# Antibody variants against Corynebacterium diphtheriae phosphoribosyl-ATP pyrophosphatase

The surface covered by the binder was a largely helical face of phosphoribosyl-ATP pyrophosphatase from Corynebacterium diphtheriae. It was rich in glutamates, with a pair of neighbouring lysines and several aliphatic and aromatic side chains among them. The binder was an antibody Fv, and residues are numbered sequentially along each chain shown, not by an antibody scheme.

Target sequence: MKNFDSLYHELAERAEKRPEGSGTVAALNSSLHTLGKKVIEEAGEVWLAAEYQSDAELAEEISQLMYWAQVIMIKRGLTPEDIYKYL

Starting design: VH: EVQLVQSGAEVKKPGSSVKVSCKASGGVSSFGTISWVRQAPGQGLEWMGGIDPIMDIRNYAQKFQGRVTITADESTSTAYMELSSLRSEDTAVYYCARSKQDYYDDYSYLRSWGQGTLVTVSS VL: NFMLTQPHSVSESPGKTVTISCTRSSGSIGKFIVYWYQQRPGSAPTTVIYRNSERASGVPDRFSGSIDSSSNSASLTISGLKTEDEADYYCQSTVDNSFYMVFGGGTKLTVL

Every structure and outcome below came from computation, and none from a laboratory assay. Each step was made on, and compared with, the current lead, which at first was the starting design.

1. Light-chain S57G removed the side chain of a CDR-L2 serine that rested against target E57. The mutation was predicted to be harmless, and the current lead was retained. Glycine kept only a glancing contact with E57, and elsewhere heavy-chain R111 lost a salt bridge to target E60 while heavy-chain Y103 reached target K2. The serine's contact probably contributed little in this pose.

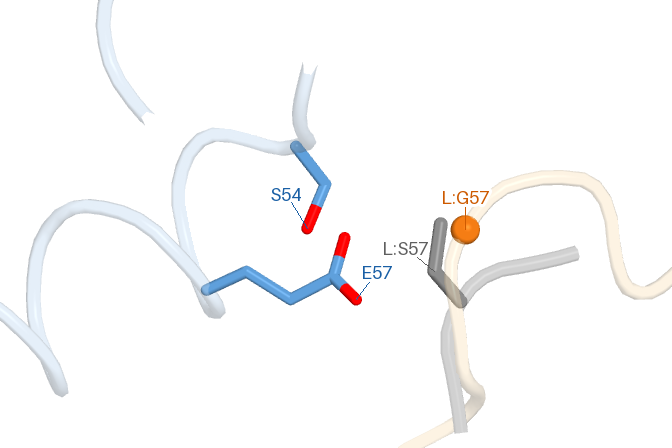
Light-chain S57G beside target S54 and E57, with the old side chain in gray, the new residue in orange and target residues in blue. Each close-up shows one of several predicted models, with close polar atoms joined by dashes; some don't hold up in repeat predictions, and the text doesn't count them.

2. Heavy-chain V28I added one carbon to a CDR-H1 valine that lay against target G44, W47 and L48. Affinity was expected to stay about the same, and the mutation was not kept. Isoleucine made close contact with W47 alone, which suggested that the extra hydrophobic bulk found nothing more to fill on this helix.

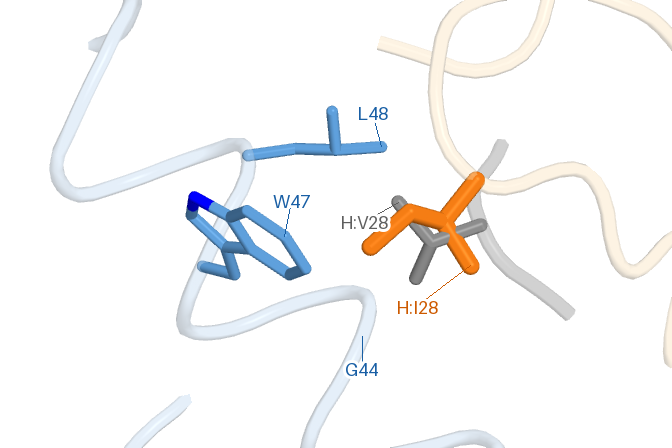
Heavy-chain V28I with target G44, W47 and L48.

3. Heavy-chain I54W and R98K were made together. In CDR-H2, I54 had leaned on target K37 and K38, and in CDR-H3, R98 had formed a salt bridge with target E45. The pair was predicted to be harmful and was dropped. The variant could not be placed reliably on the target, so its contacts were unknown. The indole may have been too bulky, or lysine may have paired with E45 less well than the broader guanidinium group, but the step did not separate the two.

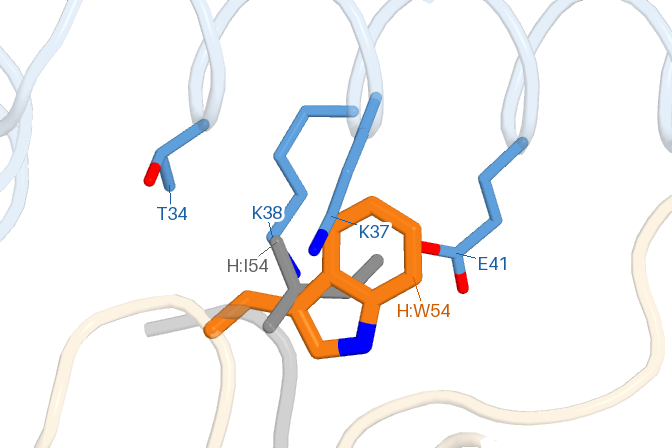
Heavy-chain I54W with target T34, K37, K38 and E41.

4. Heavy-chain V28K put a long, charged side chain in place of the valine next to target G44, W47 and L48. This was predicted to be harmless but no improvement, so valine stayed. The lysine only grazed L48. Since most of the hydrophobic contact disappeared at no evident cost, that contact was probably a minor part of the interface.

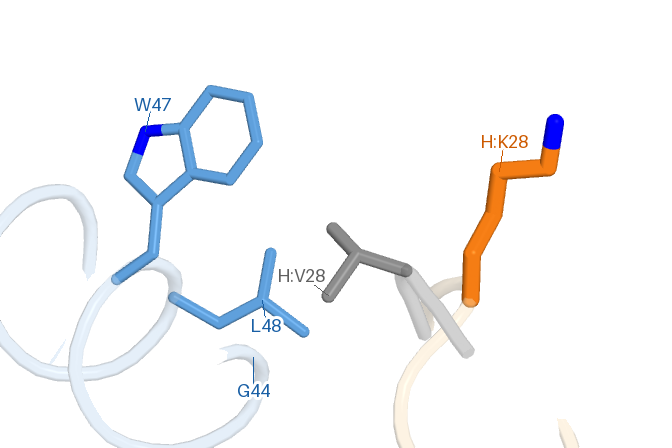
Heavy-chain V28K beside target G44, W47 and L48.

5. Heavy-chain M55E introduced an acid into CDR-H2, where methionine had nestled against target A26, A27 and K38. It was expected to reduce affinity greatly and was rejected. No trustworthy model of the complex emerged. Although K38 offered a possible charge partner, a likely difficulty was that a carboxylate is costly to strip of water and gains nothing from alanine methyl groups.

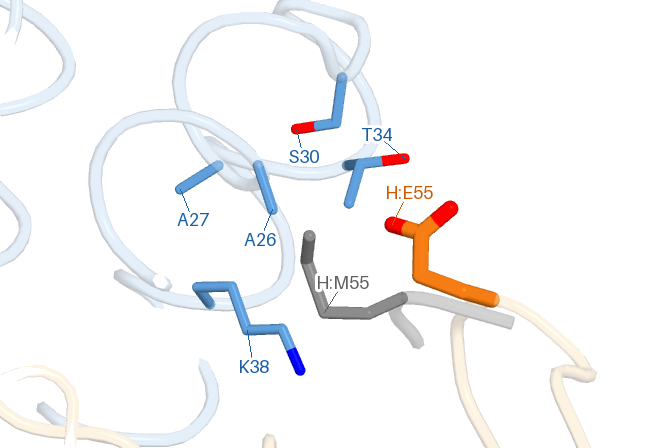
Heavy-chain M55E with target A26, A27, S30, T34 and K38.

6. Heavy-chain K100R exchanged one basic residue for another at a CDR-H3 position that bridged target E42 and E61. Little change in affinity was expected, and the current lead stood. Arginine held on to E61 and traded E42 for E60, while heavy-chain R111 gained a salt bridge to target E45. The glutamate cluster apparently offered enough partners to suit either positive side chain.

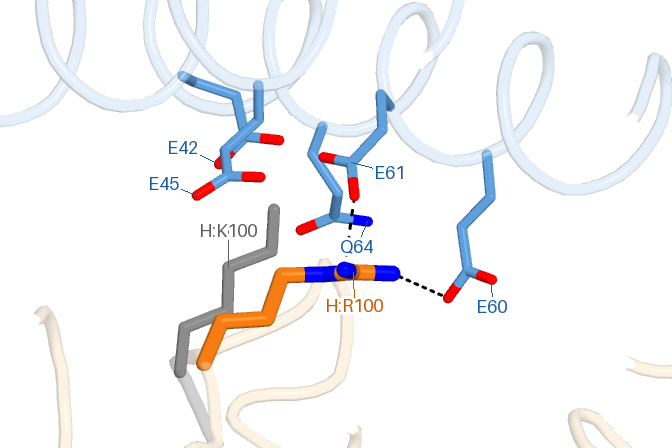
Heavy-chain K100R among target E42, E45, E60, E61 and Q64.

7. Heavy-chain D52Q and Y103N altered two loops at once. D52 in CDR-H2 had formed a salt bridge with target K38, and Y103 in CDR-H3 had lain against target L7 and Y67, with its backbone hydrogen-bonded to target R14. The combination was predicted to be very harmful and was discarded. Its binding geometry was too uncertain to interpret. Glutamine lacks the charge for a salt bridge and asparagine lacks a broad aromatic surface, so either loss, or both, could have been responsible.

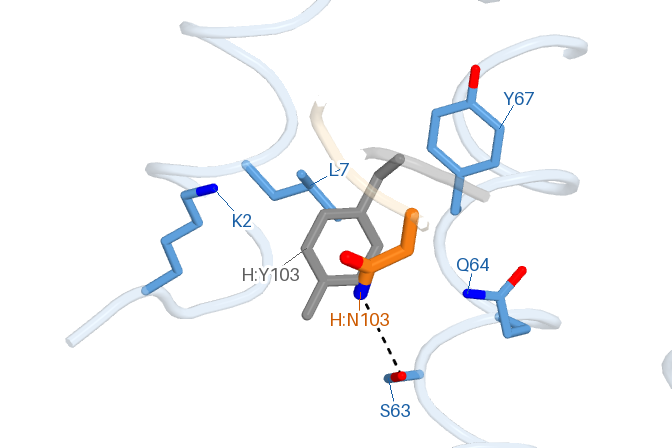
Heavy-chain Y103N with target K2, L7, S63, Q64 and Y67.

8. Heavy-chain S29N enlarged a CDR-H1 serine that only brushed target I40 and E41. The prediction was neutral, and the mutation was not carried forward. Asparagine settled against I40 and hydrogen-bonded to its backbone. Farther away, heavy-chain Y103 gained hydrogen bonds to target K2 and E10, but heavy-chain D105 lost its salt bridge to target R14. These gains and losses may have cancelled.

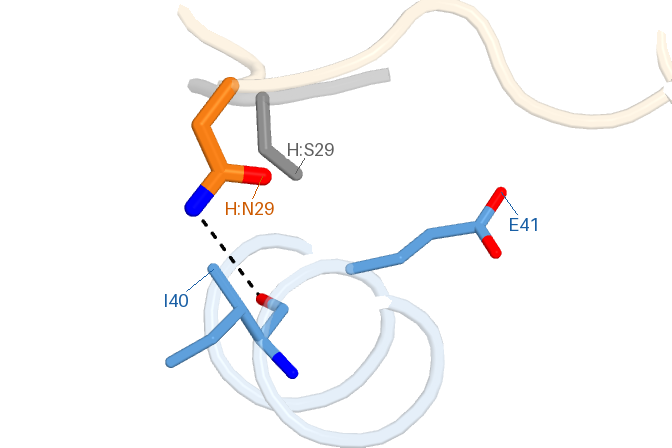
Heavy-chain S29N beside target I40 and E41.

9. Heavy-chain I54H placed an imidazole where isoleucine had contacted target K37 and K38. Reduced affinity was expected, so isoleucine was retained. The modelled complex was not dependable enough to show new contacts. Lysines have long hydrocarbon stems beneath their charged tips, and a branched aliphatic residue probably fitted those stems better than a flat, polar ring.

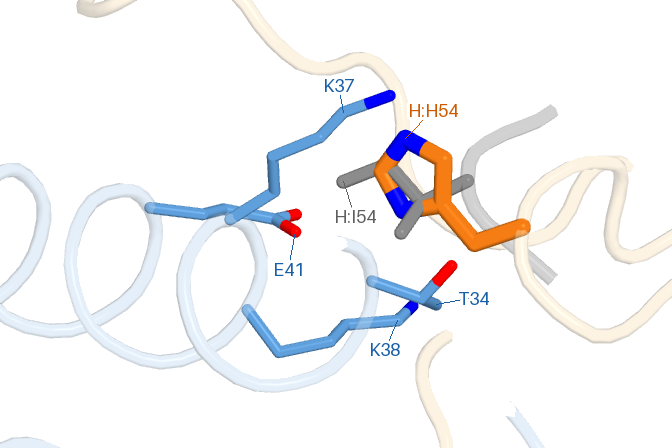
Heavy-chain I54H with target T34, K37, K38 and E41.

10. Heavy-chain T33D added a negative charge at a CDR-H1 position that had no consistent contact with the target. The mutation was predicted to be very helpful, and the variant became the current lead. The antibody shifted on the target: heavy-chain M55 left target A26 for target S30 and W68, and heavy-chain D102 gained a hydrogen bond to target Q64, while the backbone of heavy-chain G32 lost one to target E41. The new aspartate itself lay near E41, a pairing of like charges that did not explain the gain. The benefit may instead have come from the altered seating of the whole interface.

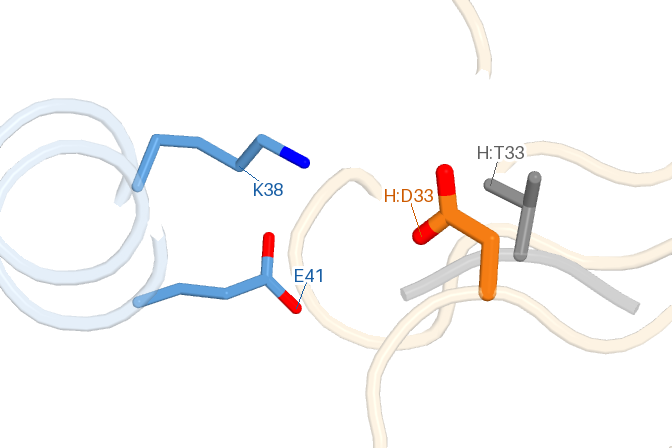
Heavy-chain T33D with target K38 and E41.

11. Heavy-chain V28F brought an aromatic ring to the position that still contacted target G44, W47 and L48. It was predicted to be harmless, with no gain to displace the current lead. Phenylalanine touched the same residues as valine. Together with the isoleucine and lysine variants, this suggested a position largely indifferent to side-chain size and chemistry.

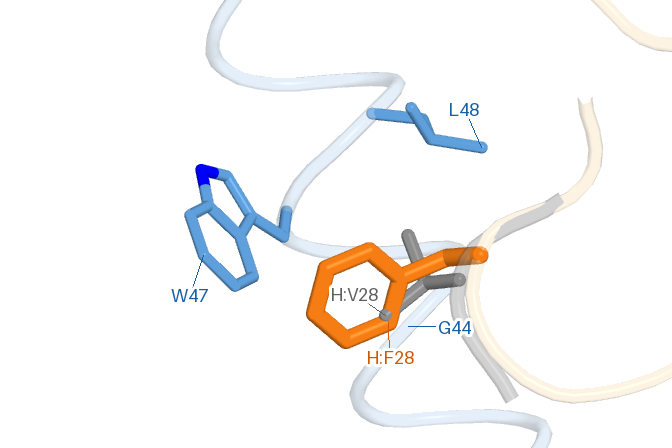
Heavy-chain V28F next to target G44, W47 and L48.

12. Heavy-chain M55H was combined with light-chain R51K. The methionine had been seated among target A27, S30, K38 and W68, and the CDR-L2 arginine had formed a salt bridge with target E60. Together the mutations were expected to reduce affinity sharply, and neither was kept. Histidine retained only the contact with K38, and lysine touched E60 without forming the bridge. A rigid ring probably could not follow the surface as flexible methionine had, although the lost charge pair may have mattered as much.

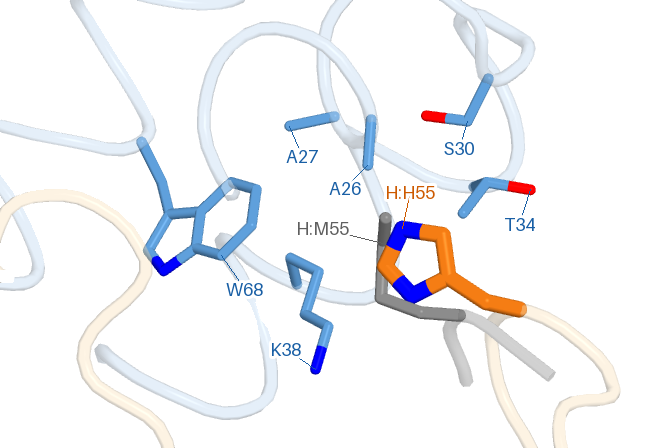
Heavy-chain M55H with target A26, A27, S30, T34, K38 and W68.

13. Heavy-chain V28S and D106G made two residues smaller. V28 had rested on target G44, W47 and L48, and D106 in CDR-H3 had hydrogen-bonded to the backbone of target G23. The pair was expected to enhance affinity, and both mutations entered the current lead. Serine only skimmed L48, and glycine made no lasting contact. Elsewhere, light-chain S57 gained a hydrogen bond to the backbone of target S54, and heavy-chain Y107 lost one to target E60. These contacts did not account for the gain. Removing an acid near an acidic target, or freeing the CDR-H3 backbone, may have helped, but neither mutation was tested alone.

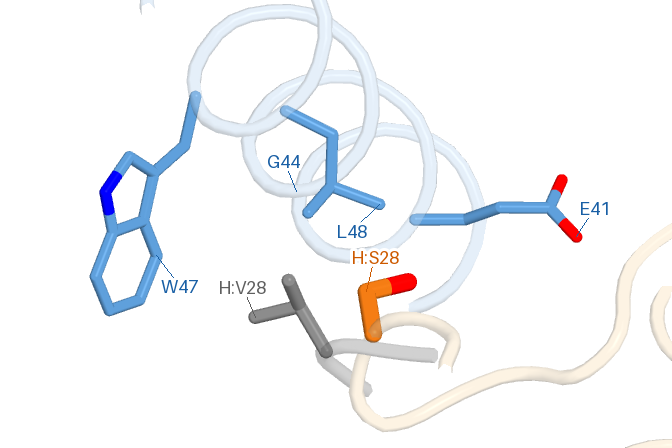
Heavy-chain V28S with target E41, G44, W47 and L48.

14. Heavy-chain D52G removed the CDR-H2 carboxylate that paired with target K38. This was predicted to be very harmful, and aspartate stayed. Glycine had no stable contact with the target, and nearby heavy-chain M55 lost touch with target S30. The result pointed to the salt bridge as an important anchor, consistent with the earlier variant containing D52Q, though glycine may also have loosened the loop.

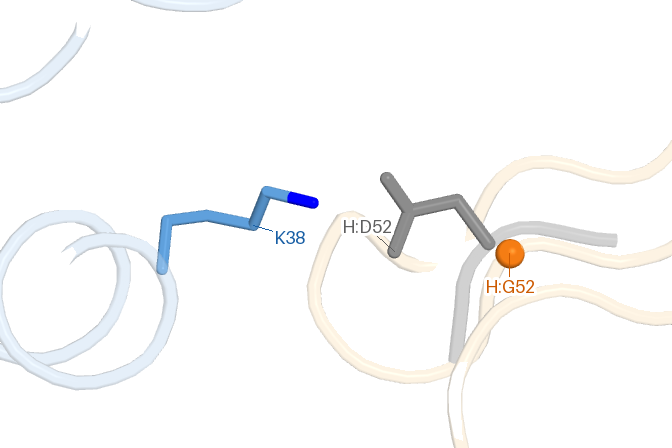
Heavy-chain D52G beside target K38.

15. Heavy-chain I54W was paired with heavy-chain Y103K. In the current lead, I54 contacted target K37, K38 and E41, while Y103 lay against target G23, Y67 and W68 and shared a backbone-to-backbone hydrogen bond with target T24. A large reduction in affinity was expected, and the variant was set aside. It had no well-defined placement on the target. Crowding at position 54 and the exchange of a ring for a charge beside aromatic target residues were both plausible causes.

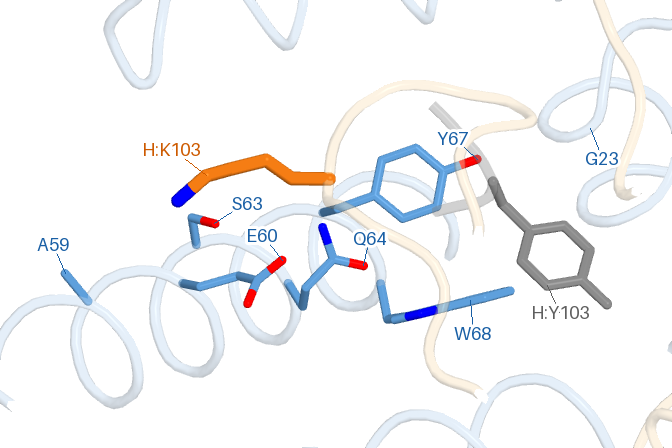
Heavy-chain Y103K, laid onto the earlier design's pose, with target G23, E60, Q64, Y67 and W68.

16. Heavy-chain I54D and Y109F came next. I54 had touched target K37, K38 and E41, and Y109 in CDR-H3 had both rested on and hydrogen-bonded to target E60. The two were predicted to be very harmful together and were not adopted. Aspartate formed a salt bridge with K37 but also sat near the like charge of E41, and phenylalanine, lacking the hydroxyl, scarcely reached E60. The new bridge apparently could not offset some combination of repulsion, reduced packing and the missing hydrogen bond.

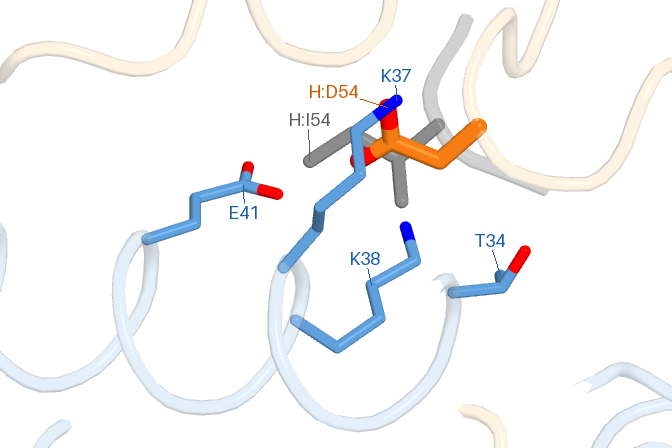
Heavy-chain I54D with target T34, K37, K38 and E41.

17. Heavy-chain Y103I and Y104W replaced adjacent CDR-H3 tyrosines. Y103 had contacted target G23, T24, Y67 and W68. Y104 had been lodged among target K2, L7, L11, R14 and Y67, with hydrogen bonds to K2 and E10 and another from its backbone to R14. The double mutation was expected to reduce affinity greatly, leaving the current lead in place. Isoleucine lay against L7 and Y67, while tryptophan touched K2, L7 and E10 without the former hydrogen bonds. The loop seemed to have rearranged into a poorer fit, for which neither mutation could be singled out.

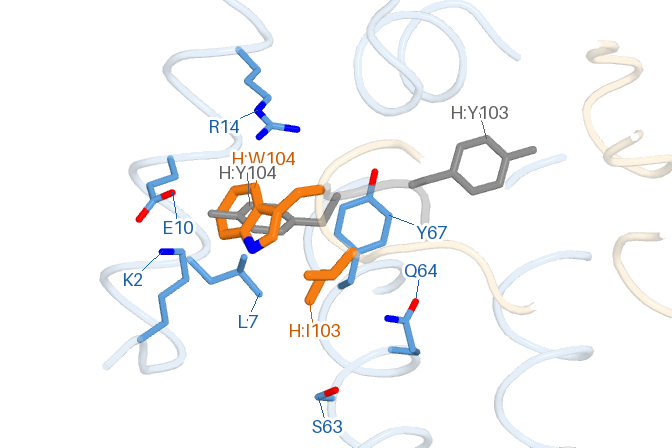
Heavy-chain Y103I and Y104W with target K2, L7, E10, R14 and Y67.

18. Heavy-chain D102N converted a CDR-H3 aspartate, hydrogen-bonded to target Q64, into its neutral amide. It was predicted to be helpful and was taken into the current lead. Asparagine made only slight contact with Q64, and heavy-chain Y104 gained packing against target E10. In the starting design the aspartate had lain near target E60, so shedding a negative charge over this acidic region may have been worth more than the hydrogen bond.

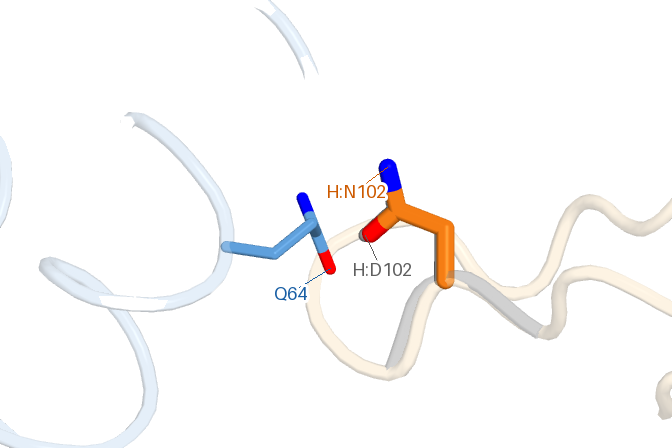
Heavy-chain D102N beside target Q64.

The best design overall was the variant from step 18, which carried heavy-chain V28S, T33D, D102N and D106G. Together these mutations were expected to enhance affinity greatly over the starting design, and the interface was modelled with confidence.

Final design: VH: EVQLVQSGAEVKKPGSSVKVSCKASGGSSSFGDISWVRQAPGQGLEWMGGIDPIMDIRNYAQKFQGRVTITADESTSTAYMELSSLRSEDTAVYYCARSKQNYYDGYSYLRSWGQGTLVTVSS VL: NFMLTQPHSVSESPGKTVTISCTRSSGSIGKFIVYWYQQRPGSAPTTVIYRNSERASGVPDRFSGSIDSSSNSASLTISGLKTEDEADYYCQSTVDNSFYMVFGGGTKLTVL

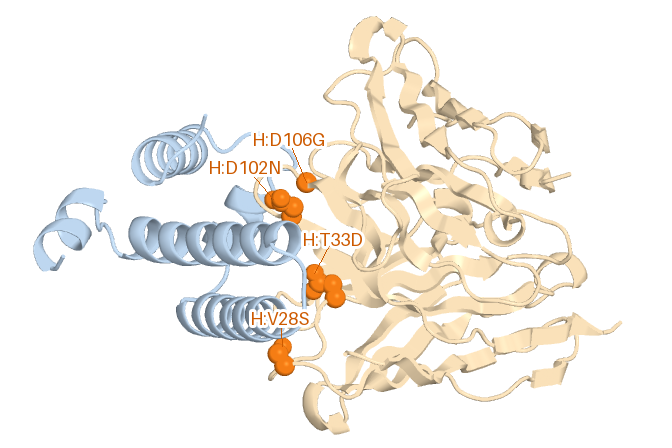
The whole final complex, with the target in pale blue, the binder in pale orange and the side chains that differ from the start as orange spheres.

For this target, the predictions favored a binder that met the glutamate cluster with positive charges and hydrogen-bond donors. In the final model, heavy-chain R98, K100 and R111 between them paired with target E42, E45 and E61, and the hydroxyl of heavy-chain Y109 bonded to target E60. Either lysine or arginine served at position 100. Designs with neutral residues at heavy-chain 102 and 106 were preferred to those with acids, although only the change at 102 was isolated. Charge preferences were local, however: aspartate was strongly favored at heavy-chain 52, opposite target K38, and at heavy-chain 33, where it came with a shift in pose.

The predictions also favored keeping nonpolar, non-aromatic side chains at two CDR-H2 positions, with heavy-chain I54 along target K37 and K38 and heavy-chain M55 reaching target A27 and W68. The tyrosines at heavy-chain 103 and 104 covered the patch around target L7, Y67 and W68, though the evidence for keeping them came only from paired mutations. Heavy-chain 28 accepted varied side chains, and heavy-chain 29 and light-chain 57 each tolerated the one substitution tried. The changes to avoid, by prediction, were loss of the acid at heavy-chain 52, rings or acids at heavy-chain 54 and 55, and disruption of the tyrosine pair.